A single histidine sits at one edge of this binding site, beside a stretch of leucines ringed by arginines and lysines. It belongs to the target, large ribosomal subunit protein bL17 from the Parcubacteria group.

Target sequence: MRHRKEGKKFNRKTGARRSFLRNLVGDVVRHGKIETTEARAKALRPLVEHLVTIAKRGDLASRRILLRRLHNKNVVERLLDEVGPRYADRKGGYMRVLKLGKTRKRDGVRLARLEFV

The starting design was a 94-residue helical minibinder: DDDDIEEILDMLDFFFMILAWVLDEEENPEEVDELEEKVDKAEEEEDGDIEYFIETFKKLLAKVKKTVSKDFKKVVKRLQKAAKRLEKALKKAQ

Predicted complex (target, then binder):
């Protein structure tokens, strides 16, 4: 008996997962925000905040770590040159999740915005 | 129903992506390989095993929480909360 929904299985390999997540984080850094589901926003928040903490150190080791994680020189430079200095005097809480009070039409999932404070 | 199951699978896939990122940054190739093997096995199964995926994810999170560095404990804790919400959503969908 077929129980699998069309197009609704784990269809990503580890490399594709890393690339997808890497691009998503890059978009957040470049645009300062992302609209997505509430669950995704809450899960992403601590991951992005960790990258900001690394960027605040601003040394060569931090740059190498960020490049290894993000594979995007422009995103890394924005973190180091803009985001890190922006939060130099703040000890955490660089991102917030704003509940948008609406749901995605297709399935009713709650939407939220993840953005820099 | 079918839309609720679809959402649960999508969220699980996203949470596995985050866990894989954490494990890779912790330089823990054995845990990444184990995660990949479990996901690959799950791709061969029917939607009726979604309870198995949630339980597997919860067990992996508990294991990872014991060894993860302080920097990632918050991420793992958030994923544990998310897994509980997915489990509750699955019970409602049934």
């Amino acid at each position: 008996m077929r129980h699998r929904k069309e197009g609704k299985k784990f269809n990503r390999k580890t490399g594709a997962r890393r690339s997808f997540l890497r691009n998503l984080v890059g978009d957040v850094v470049r645009h300062g925000k992302i609209e997505t589901t509430e669950a995704r926003a809450k899960a992403l928040r601590p991951l992005v905040e960790h990258l900001v903490t690394i960027a605040k150190r601003g040394d060569l080791a931090s740059r190498r770590i960020l490049l290894r994680r993000l594979h995007n020189k422009n995103v890394v430079e924005r973190l180091l040159d803009e985001v890190g200095p922006r939060y130099a005097d703040r000890k955490g809480g660089y991102m917030r999740v704003l509940k948008l009070g609406k749901t995605r039409k297709r399935d009713g999932v709650r939407l939220a915005r993840l953005e820099f404070v | 129903d079918d839309d609720d199951i679809e959402e649960i699978l999508d969220m699980l896939d996203f949470f596995f992506m985050i866990l894989a990122w954490v494990l890779d940054e912790e330089e823990n190739p054995e845990e990444v390989d184990e995660l990949e093997e479990k996901v690959d096995k799950a791709e061969e199964e029917e939607d009726g095993d979604i309870e198995y995926f949630i339980e597997t994810f919860k067990k992996l999170l508990a294991k990872v929480k014991k060894t993860v560095s302080k920097d990632f404990k918050k991420v793992v804790k958030r994923l544990q909360k998310a897994a509980k919400r997915l489990e509750k959503a699955l019970k409602k969908a049934q």

All structures and binding outcomes here were computational predictions, and none came from an assay. Each step made several substitutions in the parent sequence, the best design up to that point.

Step 1 put tyrosine in place of Asp13, leucine in place of Val39 and isoleucine in place of Val75. This binder was predicted to bind less avidly than the parent. Asp13, in helix 1, had formed salt bridges with target Arg12 and Arg17, which tyrosine cannot make. The valines had rested on target Phe10, Arg17 and Pro46. The variant found no reliable placement.

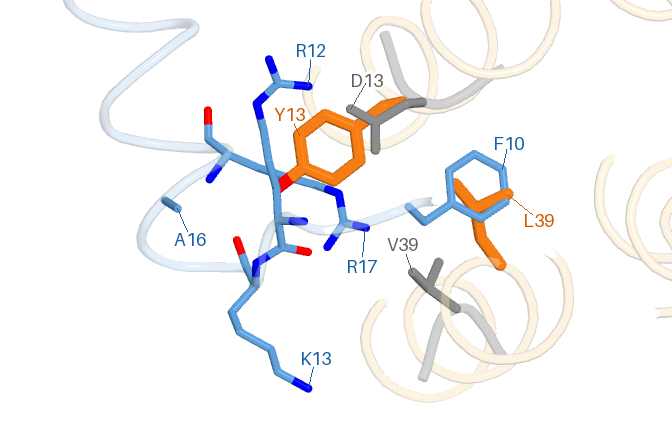
Tyrosine in place of Asp13 and leucine in place of Val39, overlaid on the parent's pose near target Phe10, Arg12 and Arg17, with old side chains gray, new ones orange and target residues blue. The close-ups each come from a single predicted structure, whose polar contacts are dashed; some don't hold up in repeat predictions, and the text doesn't count them.

Step 2 used glutamate in place of Asp2, phenylalanine in place of Asp13, tyrosine in place of Phe14 and asparagine in place of Asp24. Predicted affinity declined sharply, and the docking became uncertain. Phe14, in helix 1, had nestled among target Phe20, Leu21, Leu24, Arg40 and Leu44, a largely greasy pocket where a hydroxyl might lack a partner.

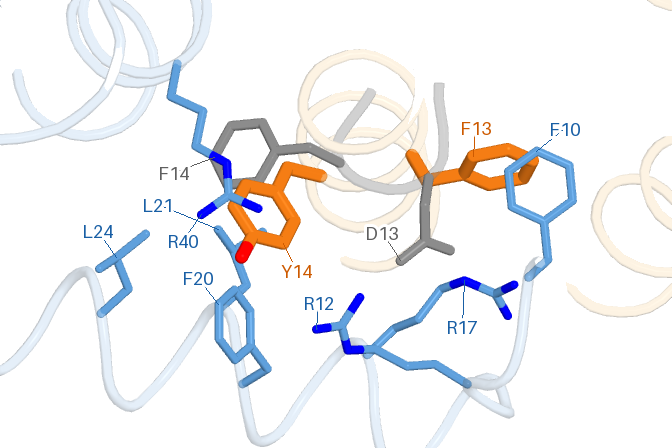
Tyrosine in place of Phe14 and phenylalanine in place of Asp13, overlaid near target Phe10, Arg17 and Phe20.

Step 3 introduced serine in place of Asp10, glutamate in place of Asp24, glycine in place of Glu25 and proline in place of Phe72. From what the model said, these likely diminished binding greatly. No trustworthy complex emerged. Asp10 and Glu25, both in helix 1, had paired with target Arg40 and Arg69, and Phe72 had leaned on target His50. Glycine and proline also tend to destabilize helices.

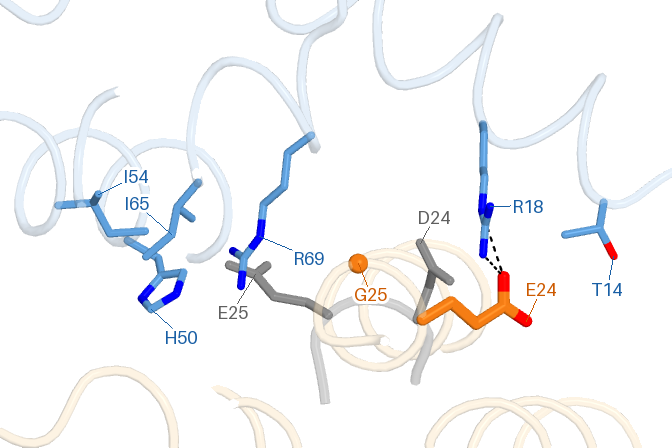
Glycine in place of Glu25 and glutamate in place of Asp24, near target Arg18, His50 and Arg69.

Step 4 tried methionine in place of Ile5, isoleucine in place of Phe14 and tyrosine in place of Phe15. The variant performed worse than the parent in prediction, with no dependable pose. Isoleucine may have underfilled the pocket that held Phe14, while tyrosine added polarity where Phe15 had met target Ala43.

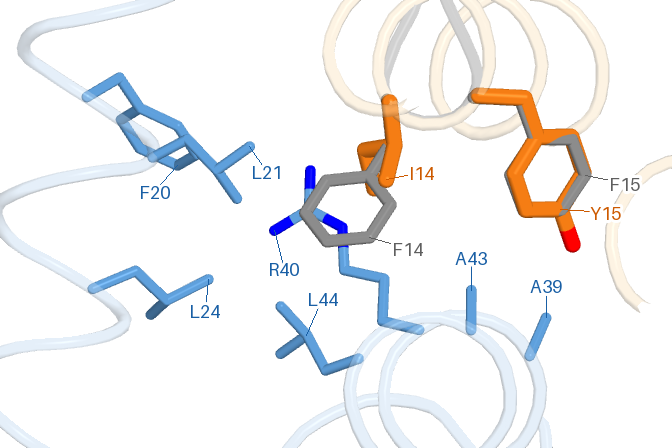
Isoleucine in place of Phe14 and tyrosine in place of Phe15, overlaid near target Phe20, Leu24 and Ala43.

Step 5 had aspartate in place of Glu43, glycine in place of Glu46 and leucine in place of Phe57. Predicted binding against the parent was a tie. Asp43, in helix 2, stayed against target Phe10, hydrogen-bonded to its backbone and touched target Lys9. The other two positions had little or no contact to lose.

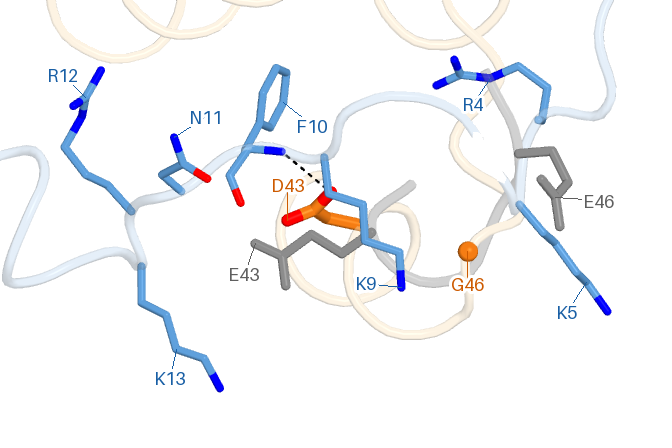
Aspartate in place of Glu43 and glycine in place of Glu46, near target Lys5, Lys9 and Phe10.

Step 6 combined lysine in place of Asp1, aspartate in place of Glu43, glutamine in place of Glu46 and alanine in place of Val75. These did not appreciably alter computed affinity. Asp43 now made no lasting contact, suggesting that its contacts mattered little. Ala75, in helix 4, still reached target Pro46.

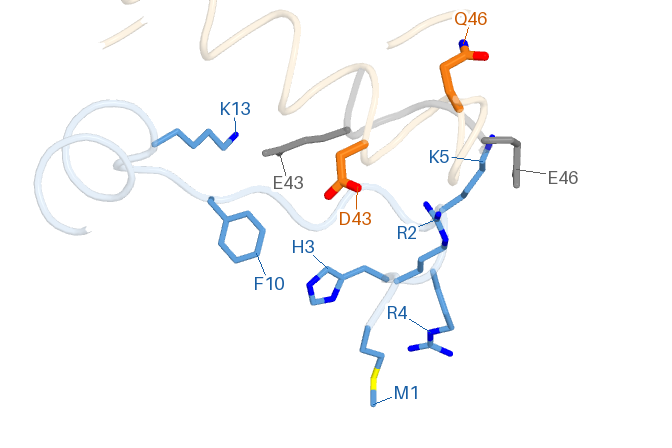
Aspartate in place of Glu43 and glutamine in place of Glu46, near target Arg2, Arg4 and Phe10.

Step 7 placed arginine in place of Met17, glutamate in place of Asp24 and tryptophan in place of Asp47. The binder was expected to hold the target less avidly than the parent did. Met17, in helix 1, had lain against target Arg17 and Phe20. Its replacement did too, but probably suffered from facing another positive charge. The binder shifted and Asp10 lost target Arg40, although Glu24 paired with target Arg18.

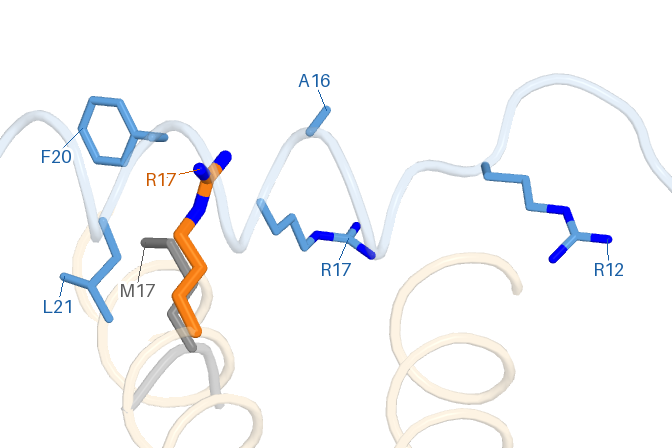
Arginine in place of binder Met17, near target Arg17 and Phe20.

Step 8 brought glutamine in place of Glu6, tyrosine in place of Asp10, arginine in place of Glu25 and histidine in place of Glu36. Modelled affinity fell steeply, and the binder could not be placed reliably. Four acids had been removed from a binder facing a basic surface, including the partners of target Arg40 and Arg69.

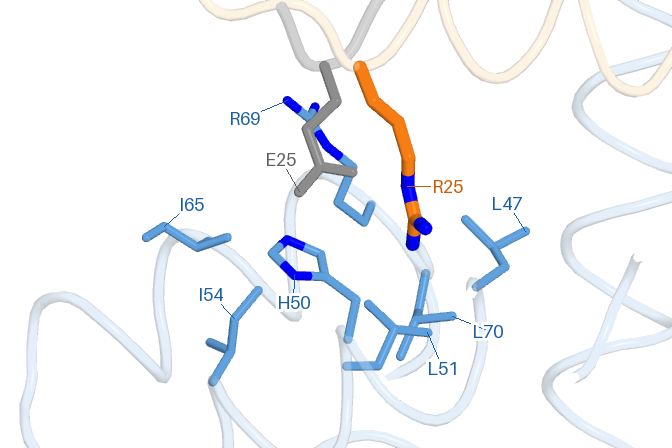
Arginine in place of Glu25, overlaid near target His50 and Arg69.

Step 9 tested glutamate in place of Asp10, tyrosine in place of Val32 and histidine in place of Phe72. According to the model, these likely diminished binding, leaving the pose unresolved. Glutamate kept the charge, so perhaps its extra length fitted target Arg40 poorly, or the more polar His72 suited target His50 less well.

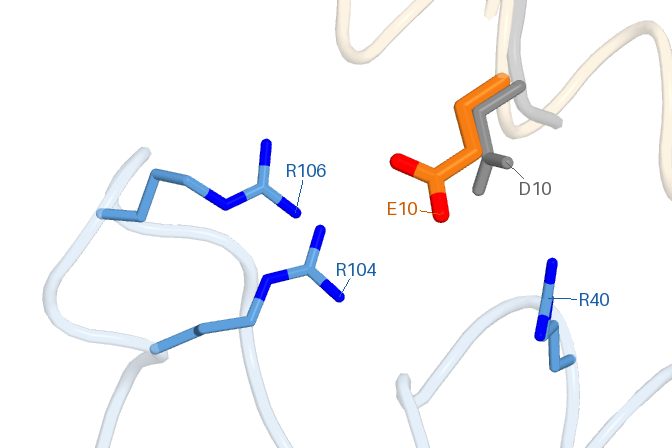
Glutamate in place of Asp10, overlaid near target Arg40.

Step 10 used glutamine in place of Glu7, phenylalanine in place of Met11 and leucine in place of Phe72. The variant was predicted to perform far better than the parent. Glu7, in helix 1, had sat near the like charge of target Asp107, whereas neutral Gln7 hydrogen-bonded to that residue's backbone. Met11 had only grazed the target, but the broader Phe11 settled onto its Ala39 and Val109. Leu72 stayed against target His50, which gained a hydrogen bond from Glu25. Relieved repulsion and fuller packing could both have helped. All three substitutions entered the parent sequence.

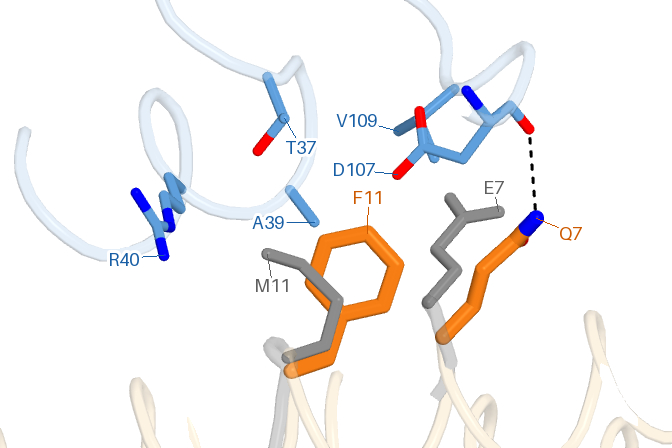
Phenylalanine in place of Met11 and glutamine in place of Glu7, near target Ala39, Asp107 and Val109.

Step 11 had arginine in place of Phe14, aspartate in place of Glu36, asparagine in place of Asp71 and serine in place of Leu79. In predicted binding, the advantage went heavily to the parent. No credible complex formed, plausibly because a charge was directed into the greasy pocket. Glu36's salt bridge to target Arg18 and Asp71's hydrogen bond to target Thr53 were also at stake.

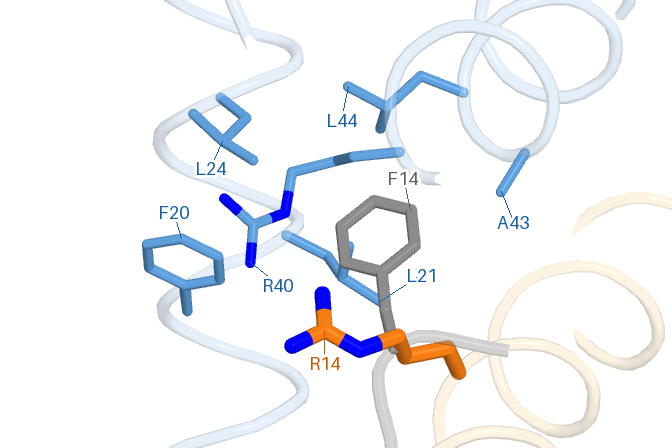
Arginine in place of Phe14, near target Phe20, Leu24 and Arg40.

Step 12 tried aspartate in place of Glu43, isoleucine in place of Val75 and leucine in place of Ala93. Computed affinity was essentially unaltered. Position 43 traded salt bridges with target Lys13 and Arg17 for contacts with target Lys9 and Phe10. Ile75 covered target Pro46 and Leu47 as valine had, and Leu93 stayed clear of the interface.

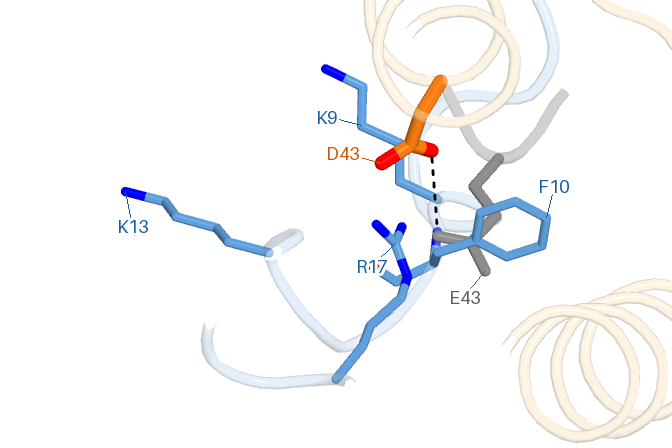
Aspartate in place of Glu43, near target Lys9, Phe10, Lys13 and Arg17.

Step 13 introduced lysine in place of Glu25, aspartate in place of Glu27 and aspartate in place of Glu43. The binder was predicted to bind far less avidly, and it had no convincing pose. Asp43 had been tolerated and Glu27 had only brushed the target, so suspicion fell on Lys25, which reversed the charge facing target His50 and Arg69.

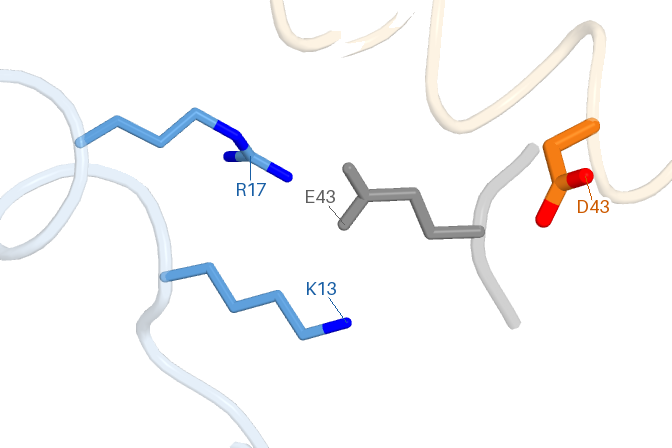
Aspartate in place of Glu43, overlaid near target Lys13 and Arg17.

Step 14 combined valine in place of Ala20, aspartate in place of Glu43, isoleucine in place of Val75 and glutamine in place of Arg78. Predicted affinity improved. Val20, in helix 1, reached target Arg18, which alanine had not. Gln78, in helix 4, lay against target Lys42 and Pro46 without arginine's repulsion from that lysine. The binder shifted, Asp43 left the interface, and Trp21 gained a backbone hydrogen bond with target Arg69. Since Asp43 and Ile75 had been neutral in step 12, the gain probably involved Val20, Gln78 or both. All four were carried forward.

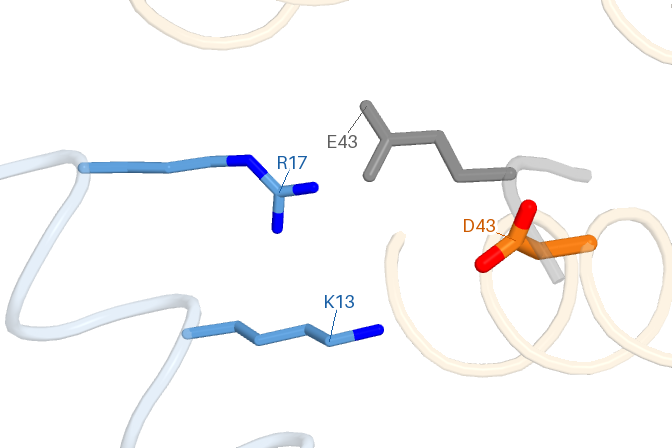
Aspartate in place of Glu43, with target Lys13 and Arg17.

Step 15 brought lysine in place of Asp24, tyrosine in place of Glu25, isoleucine in place of Glu37 and threonine in place of Ile75. The model suggested greatly diminished binding. Lys24 turned a salt bridge with target Arg18 into a repulsive pairing. Tyr25 lay on target Arg69 without glutamate's hydrogen bond to target His50, and the smaller, polar Thr75 scarcely reached target Pro46 and Leu47.

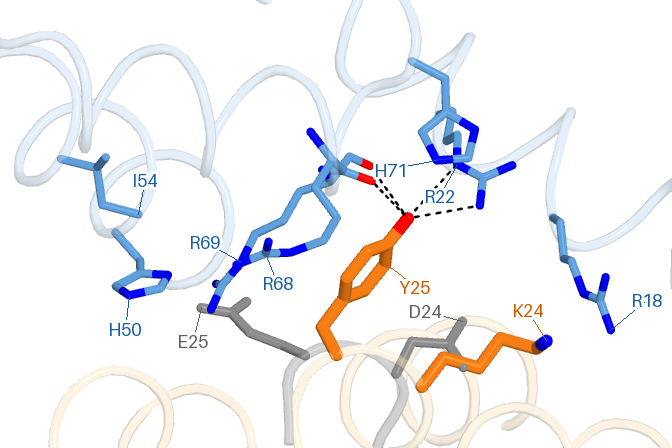
Tyrosine in place of Glu25 and lysine in place of Asp24, near target Arg18, His50 and Arg69.

Step 16 used tyrosine in place of Phe15, leucine in place of Val20, tyrosine in place of Lys41 and glutamate in place of Asp71. The variant performed far worse than the parent in prediction. Tyr15 kept target Ala43 but lost Ala39, Leu20 moved from target Arg18 to Arg17, and Glu71 lost target His50. Trp21's backbone hydrogen bond also vanished, so several small misfits may have added up.

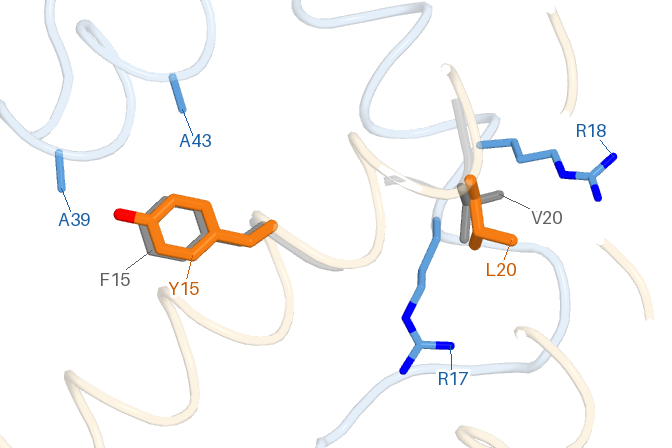
Tyrosine in place of Phe15 and leucine in place of Val20, near target Arg17, Arg18, Ala39 and Ala43.

Step 17 had glutamine in place of Asp10, serine in place of Ile18, glutamate in place of Asp24 and leucine in place of Glu25. Predicted binding strongly favored the parent, and the variant's placement was uncertain. Gln10 could not form a salt bridge with target Arg40, nor could Leu25 hydrogen-bond to target His50. Serine also offered little to cover target Ala43 and Leu47, as Ile18 had.

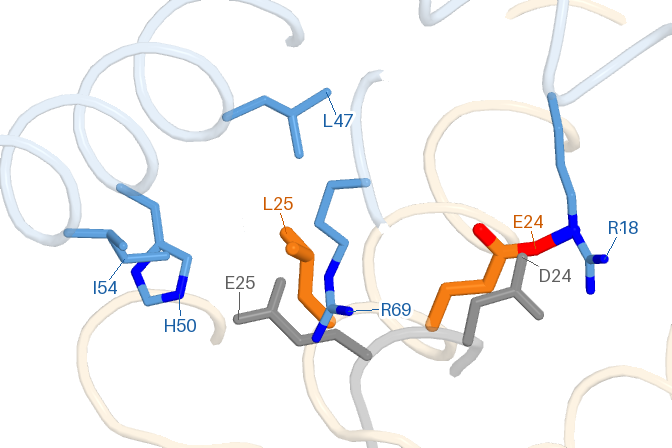
Leucine in place of Glu25 and glutamate in place of Asp24, near target Arg18, His50 and Arg69.

The best design came from step 14, with a confidently modelled interface and far better predicted binding than the start: DDDDIEQILDFLDFFFMILVWVLDEEENPEEVDELEEKVDKADEEEDGDIEYFIETFKKLLAKVKKTVSKDLKKIVKQLQKAAKRLEKALKKAQ

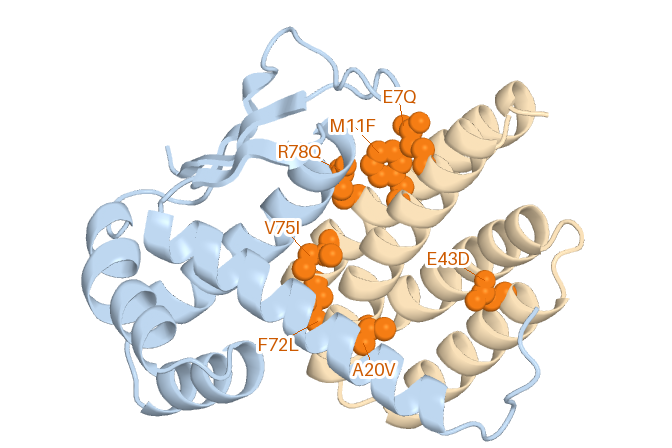
The final complex, with the target pale blue, the binder pale orange and side chains that differ from the start as orange spheres.

The predictions favored a nonpolar face on binder helix 1. Phe14 filled the pocket at target Phe20, Leu24 and Leu44, Phe11 and Phe15 covered target Ala39, and Met17 lay on target Phe20. Ile18 and Trp21 met target Leu47, though Trp21 was never varied. From helix 4, Leu72 and Ile75 added nonpolar cover at target His50 and Pro46.

Around that core, the predictions favored Asp10 facing target Arg40, Asp24 facing target Arg18 and Glu25 facing target His50. They also favored neutral glutamines at binder positions 7 and 78, beside target Asp107 and Lys42, and a compact valine at position 20. Variants fared worse when they replaced Asp10, Phe14 or Glu25, put tyrosine at position 15, or set positive charges at 17, 24 or 25. Because substitutions always came in groups, each of these preferences remained an inference.